# Design review: an antibody Fv against an Hpt domain-containing protein

Target, an Hpt domain-containing protein from Coriobacteriia: MDEKDIAILRNANIDYEDITDRFEGNEALYLKLAELFLSDPHMANIKAAFTEGNLGEAERESHALKGVAGNLSLTSLHQLATRMNDLLKAHDEQAATALLPQLDEAYSEAIQALRAVLGK

Starting antibody Fv: VH: EVQLVESGGGLVQPGRSLRLSCTASGFKLKHFYVSWVRQAPGKGLEWVAEIQDELDDYHTEYAESVKGRFTISRDDSKSIVYLQMNSLRTEDTALYYCTRVFKMQLSGSDEGLGWMGVWGKGTTVTVSS VL: DIQMTQSPSSVSASVGDRVTITCRASQSIYSLLNWYQQKPGKAPKLLIYAASTLHSGVPSRFSGSGSGTDFTLTISSLQPEDFASYFCQQSYSYPYTFGGGTKVEME

Predicted structure:
């Protein structure tokens, strides 16, 4: 990745230093996994679960999204997915529903940054 | 500079206990799973136990042959992983390696990643009467 | 548990030979198979992960192929430093399991 790509990541709160530590400088591997993340279903599944009133499913899907976001160093998305998962574990449906737009926005911003770096 | 160093091996009688330590340096342990892999003299490799990272709530897994007798644990602030080995048997005699494991599974993909990219030199455990 | 059957158990070869080692899983592990090299008195060293991806610093004469249940490690032109034991390992599910190993020795 060049300096332009790194700036795109940082502007989206994607932690480039954490990427370097976790992947030991293997940027090609990171980009391959980031490309797979572009079709990750967890955010769509969370939204569907809220529409259906299936908060157990929302909890499972937010836990999965938290894990993937952490592994890809998507700092904002990871923080919000963690908060969503915690609220659902605590059965705070009102706060979880209120958080959903902010979570979806963080997801969209991460996807947009990753698409830009991947040239898609 | 990336290094794992095992210690705590020795000669013990069956039924006794040992605690192995694995000290990590040159990298942030918190990003990685850690496994113990053992090799009996003149034999192949056997996975023993694994502890996951903080992101995955430090979940542990064990080979059936050691389940209930061995406990893996970690202290990321000290960059150390432990293997407590109780009720030792002669078949536990082996060279014990600490390994750094990169493990990642993306949803909807069977292209998940897992490999033991860093190995220590091992510490020898001999269980004999 | 997923059994990994590795063959041959040993091979005698000369420098410059093409060496092929096979590994079969008792059920599909997709592409979640690693290859390790171990020299006498040394720890194993990762060669290949995800069936076919060379680890950093591994010479291009090593290659891996396969998916599902059948996997192959190939050394295209054996070098003196390649006389060692080789192990496959599945990382698909706990417990992780290794093949029995293949000793590559000088003819």

The site is largely helical. One part is charged, with D18, D21, R22 and the loop residue E24. Another is mostly nonpolar, with F23, L29, L33 and L72, and it borders G70, N71 and H78. Target residues carry no prefix, while H: and L: mark the binder's heavy and light chains. Numbering is sequential along each chain and follows no antibody scheme.

In the starting design, CDR-H1 meets the charged patch, where H:K28 forms a salt bridge with D21 and H:H31 hydrogen-bonds to D18 and R22. In CDR-H2, H:L55 rests against G70 and H78. In CDR-H3, H:R100 pairs with E24, while H:F102, H:M104 and H:W115 cover the nonpolar surface.

All structures here are predicted, and every change in binding is computed from them rather than measured. Each variant is built on the incumbent, the best design so far, and compared with it.

## H:H31N

The binder bearing H:H31N is predicted to engage the target about as tightly as the starting design, which remains the incumbent. Asparagine keeps the histidine's hydrogen bonds to D18 and R22, adds one to D21, and makes a backbone hydrogen bond with R22. H:D53 also gains a salt bridge to R22. These polar additions may do little more than replace interactions with water.

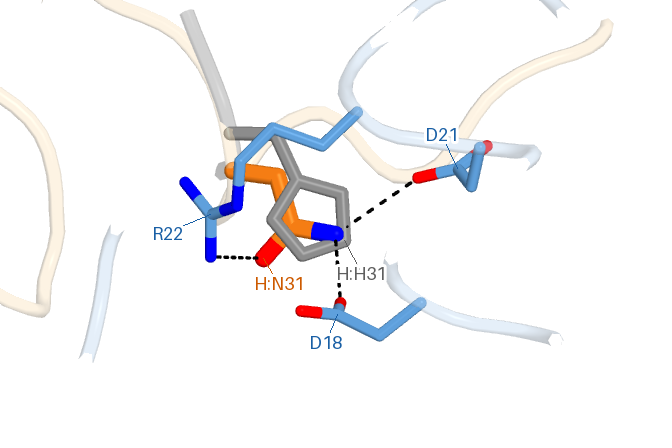
H:H31N, with the old side chain in gray, the new one in orange, and target residues D18, D21 and R22 in blue. In every panel, a dashed line is a polar contact in that particular model; the text goes by what most predictions agree on, which may be fewer bonds.

## H:F32Y

If H:F32Y is introduced, the computed verdict for binding is essentially no change. This CDR-H1 phenylalanine only grazes D21 and R22, whereas tyrosine hydrogen-bonds to the R22 backbone. The bond plausibly just repays the cost of stripping water from the hydroxyl. H:F32 stays.

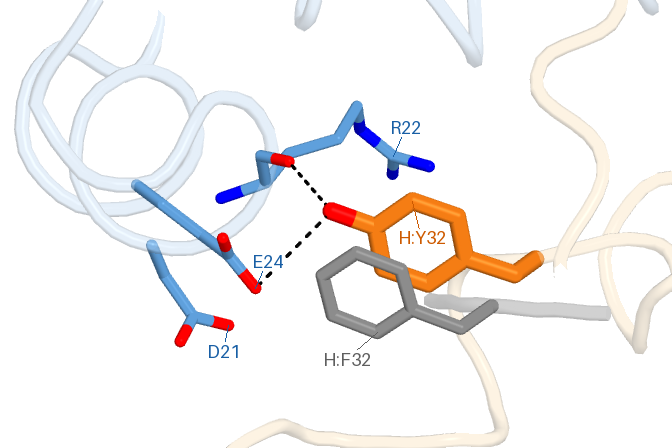
H:F32Y beside target residues D21, R22 and E24.

## H:F102L, H:M104N and H:L106F

Together, H:F102L, H:M104N and H:L106F yield a binder expected to grip the target less firmly than the incumbent. In the incumbent's CDR-H3, H:F102 lies against F23, H:M104 contacts L33, N71 and L72, and H:L106 brushes L33 and L36. The variant cannot be placed reliably on the target, so its contacts offer no explanation. A polar asparagine on a mostly nonpolar surface is one plausible liability, but its effect is not isolated. None of the three is kept.

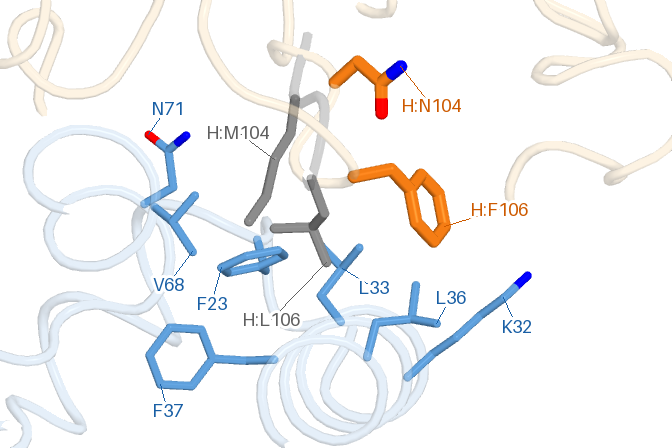
H:L106F and H:M104N with target residues including F23, L33, L36 and N71.

## H:H31Y

What the H:H31Y variant does to predicted binding is improve it greatly, and it becomes the incumbent. Histidine hydrogen-bonds to D18 and R22 but packs only against R22. Tyrosine keeps the D18 bond, gives up the R22 bond, and lies across D18, D21 and R22. Since asparagine adds hydrogen bonds here without benefit, the likely advantage is the larger ring's coverage. Even charged side chains offer carbon surface to pack against.

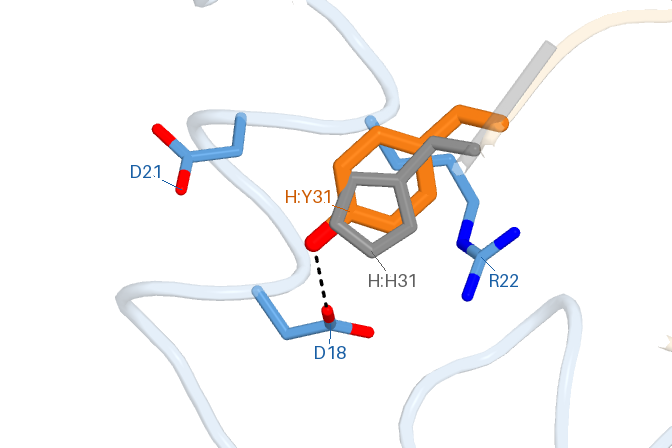
H:H31Y with target residues D18, D21 and R22.

## H:F102Y

Consider H:F102Y. Relative to the incumbent, its modelled affinity is lowered. The CDR-H3 phenylalanine now contacts F23, L29 and L33, and tyrosine retains only F23. The hydroxyl is probably hard to accommodate near the two leucines and shifts the ring away from them. H:F102 is retained.

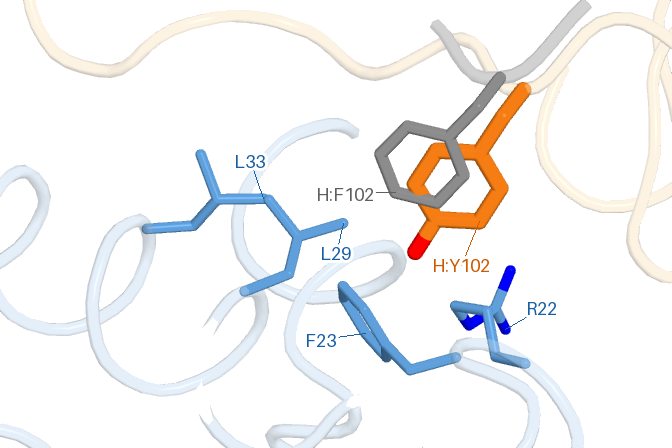
H:F102Y among target residues R22, F23, L29 and L33.

## H:G108Y

What is modelled in this case is H:G108Y, and it appears to leave binding about where it is. Neither glycine nor tyrosine makes a persistent target contact from this CDR-H3 position, so the added ring seems to have nothing to bury itself against. The incumbent stands.

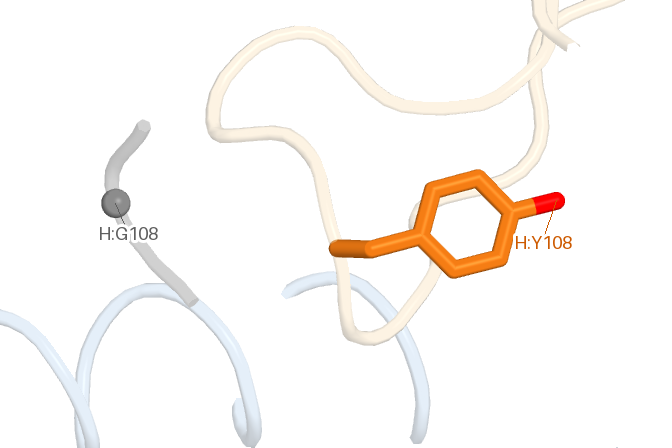
H:G108Y, with the old binder laid onto the new pose and no target residue close enough to draw.

## H:D56Y

The binder bearing H:D56Y is predicted to engage the target more tightly than the incumbent does. The CDR-H2 aspartate has no stable partner on the target, whereas tyrosine settles against G67. A glycine leaves its helix backbone exposed, which likely gives a flat ring room to approach. H:D56Y joins H:H31Y in the incumbent.

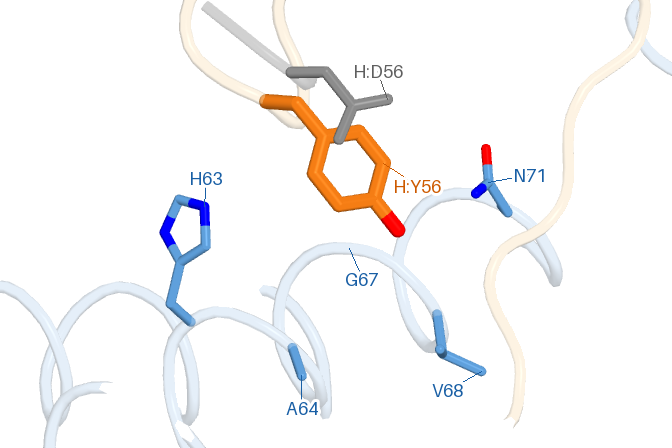
H:D56Y with target residues H63, A64, G67, V68 and N71.

## H:Y31F, H:R100N and H:S107T

If H:Y31F, H:R100N and H:S107T are introduced, the predicted verdict is severe impairment. H:F31 still covers D21 and R22 but loses both the hydrogen bond and the packing with D18. In CDR-H3, the short, neutral H:N100 forfeits the salt bridge to E24. H:T107 contacts P41, where serine only skims D40 and H42. Elsewhere, H:M104 gains L72 and H:F102 loses L29.

Losing the anchors on D18 and E24 is a reasonable explanation, though their shares cannot be separated. The set is dropped.

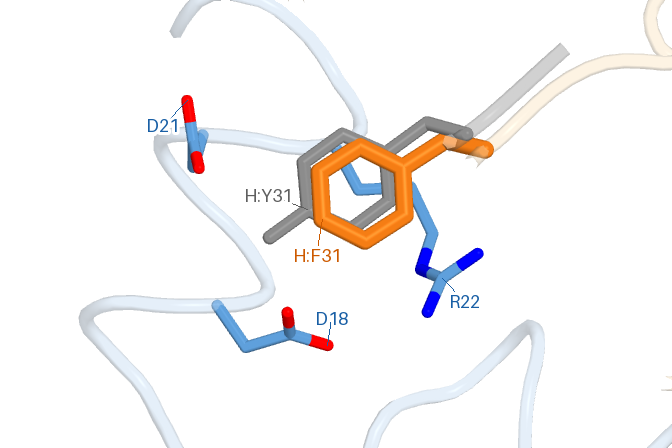
H:Y31F beside target residues D18, D21 and R22.

## H:Y31K, H:L55W and H:L106V

Combining H:Y31K, H:L55W and H:L106V yields a binder computed to grip the target far less firmly than the incumbent. All three replaced residues are in contact: H:Y31 with D18, D21 and R22, H:L55 with G70 and N71, and H:L106 with L36 and V68. No trustworthy bound arrangement emerges for the variant, so the missing ring, the bulkier tryptophan and the shorter valine all remain possible causes. The incumbent is unchanged.

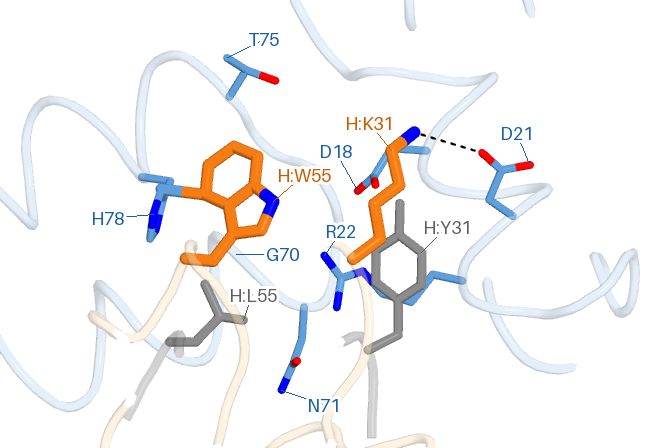
H:L55W and H:Y31K with target residues including D18, R22, G70 and H78.

## H:Y31R, H:L106F and H:W115V

What H:Y31R, H:L106F and H:W115V do to modelled binding is reduce it sharply, and none is carried forward. H:R31 forms salt bridges with D18 and D21, but it lacks tyrosine's packing against them and brings positive charge close to R22. H:F106 keeps L36 and makes a backbone hydrogen bond with H42, while losing V68. H:V115 no longer reaches L29, which the tryptophan covers. Meanwhile H:F102 picks up R22, and H:M104 trades N71 for V68 and L72.

The new salt bridges apparently cannot offset the combined loss of aromatic packing and the nearby like charge.

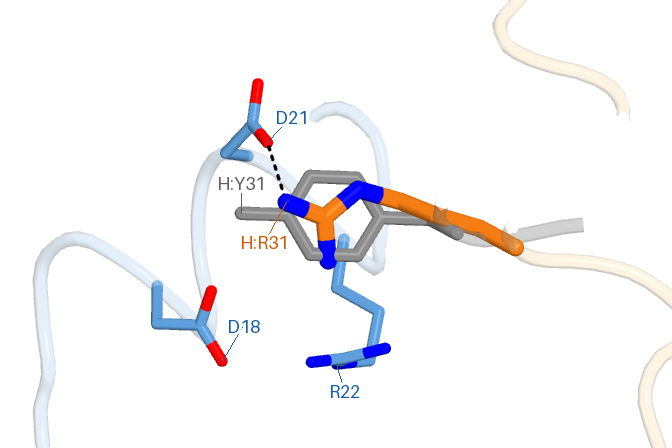
H:Y31R with target residues D18, D21 and R22.

## H:F102I, H:M104N and H:L106D

Consider H:F102I with H:M104N and H:L106D. Predicted affinity falls far below the incumbent's. The original side chains together cover F23, L29, L33, L36, V68 and N71, and none of the replacements holds a lasting contact. An amide and a carboxylate are costly to bury among leucines, and isoleucine lacks the ring's reach, so this stretch of CDR-H3 probably loses its hydrophobic footing. The variant is set aside.

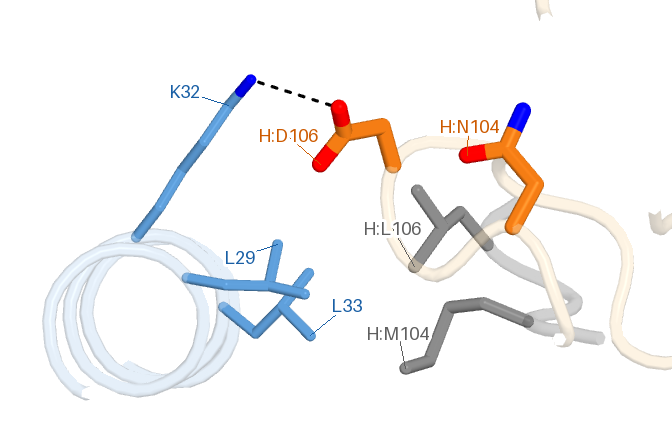
H:L106D and H:M104N with target residues L29, K32 and L33, the old binder laid onto the new pose.

## H:L55I, H:M104V and H:S107P

Modelled here are H:L55I, H:M104V and H:S107P, and together they appear to enhance binding. All three enter the incumbent. H:I55 keeps G70 and exchanges N71 for H78. H:V104 keeps L33 and N71 but gives up F23. Where serine has only glancing contact with D40 and H42, H:P107 nestles among L33, L36, F37 and V68.

Other contacts shift too. H:Q105 gains packing with V68 and a backbone hydrogen bond with N71, and H:F32 meets E24, while H:F102 loses L33 and H:L106 loses L36. Proline may fill the nonpolar patch and stiffen the loop, but no variant isolates it, so the credit belongs to the set.

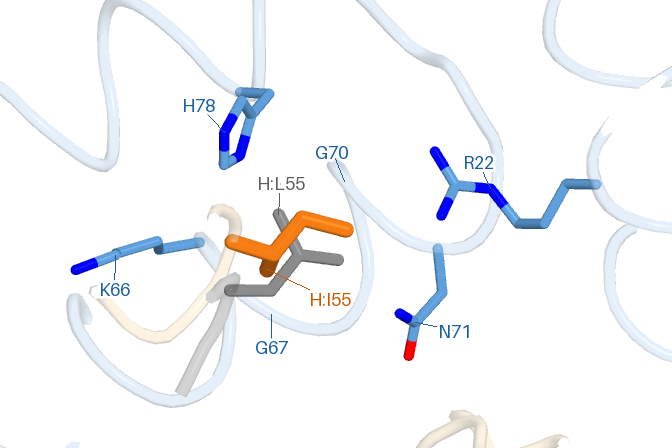
H:L55I with target residues including G67, G70, N71 and H78.

## H:F32S

The binder bearing H:F32S is expected to engage the target far less tightly than the incumbent does. Serine loses the ring's contact with E24. The charged network also rearranges: H:K28 swaps its D21 salt bridge for a backbone hydrogen bond, and H:R100 gains a salt bridge to D21 and a hydrogen bond to its backbone. Since tyrosine is tolerated here in the starting design, an aromatic ring may help hold CDR-H1 in shape as well as touch the target. H:F32 stays.

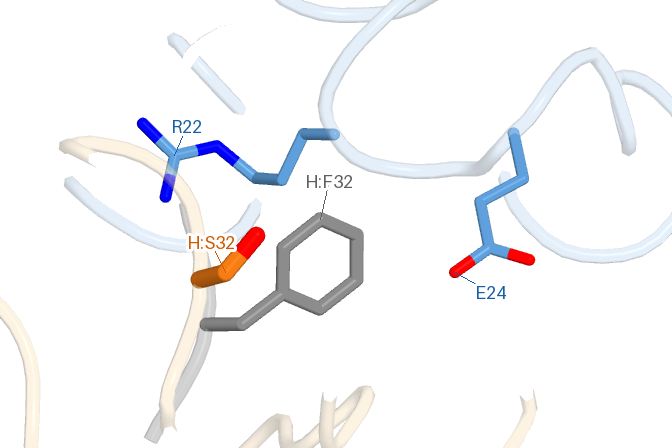
H:F32S beside target residues R22 and E24.

## H:F102S

If H:F102S is introduced, the computed verdict is impairment, and the incumbent stands. Serine loses the ring's contacts with F23 and L29. Further along the loop, H:V104 lets go of N71, and H:Q105 of both V68 and N71. H:I55 now packs against N71 and H:Y56 hydrogen-bonds to it, apparently without making up the loss. Read alongside H:F102Y, this suggests that the position needs both bulk and a nonpolar tip.

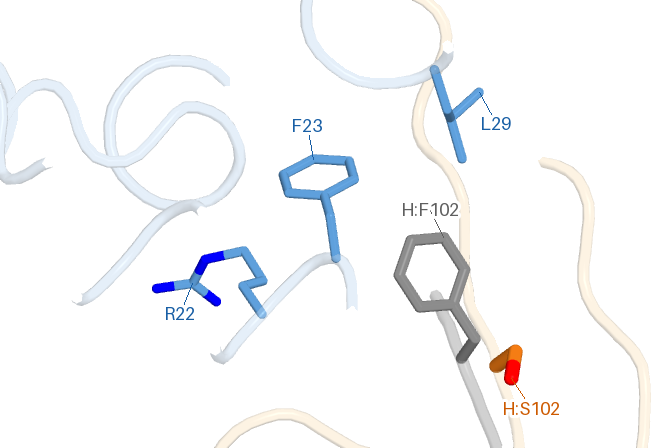
H:F102S with target residues R22, F23 and L29.

## The resulting design

The best design overall carries H:H31Y, H:L55I, H:D56Y, H:M104V and H:S107P. It is predicted to bind far better than the start, and its interface is modelled with confidence.

Its sequence: VH: EVQLVESGGGLVQPGRSLRLSCTASGFKLKYFYVSWVRQAPGKGLEWVAEIQDEIYDYHTEYAESVKGRFTISRDDSKSIVYLQMNSLRTEDTALYYCTRVFKVQLPGSDEGLGWMGVWGKGTTVTVSS VL: DIQMTQSPSSVSASVGDRVTITCRASQSIYSLLNWYQQKPGKAPKLLIYAASTLHSGVPSRFSGSGSGTDFTLTISSLQPEDFASYFCQQSYSYPYTFGGGTKVEME

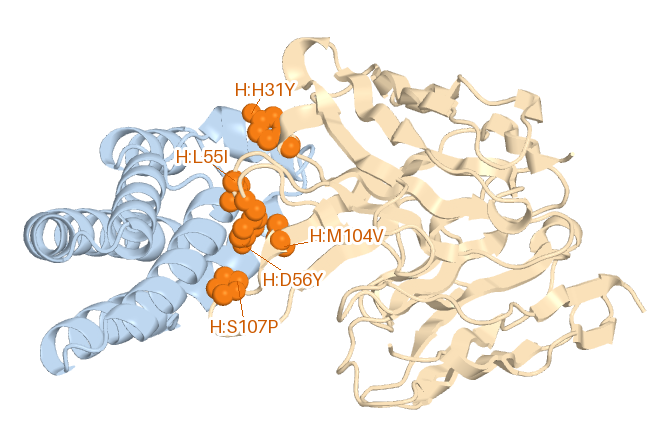
The whole final complex, with the target in pale blue, the binder in pale orange, and side chains that differ from the start as orange spheres.

## What this target wants

The predictions favor a heavy-chain interface spanning three areas. At the charged patch, they favor tyrosine at H:31, which combines broad packing with a hydrogen bond to D18, and an aromatic ring at H:32. Salt bridges from H:K28 to D21 and H:R100 to E24 accompany these, though neither residue is tested alone.

Along the helix bearing G67 and G70, they favor tyrosine over aspartate at H:56, where the ring ends up against H63 and G67. Beside it, the aliphatic H:I55 covers G70 and H78, and H:D57 pairs with K66.

On the nonpolar face, they favor phenylalanine at H:102 against F23 and L29. Compact hydrophobic residues follow, H:V104 and H:P107, which are supported only as a set with H:I55. H:G108 contributes a backbone hydrogen bond to D40.

The predictions disfavor serine at H:32 or H:102, a hydroxyl on the H:102 ring, and the tested combinations that remove H:Y31 or make H:104 polar. Extra hydrogen bonds and salt bridges alone bring no clear gain. What the predictions favor is added packing that leaves the polar anchors on D18 and E24 in place.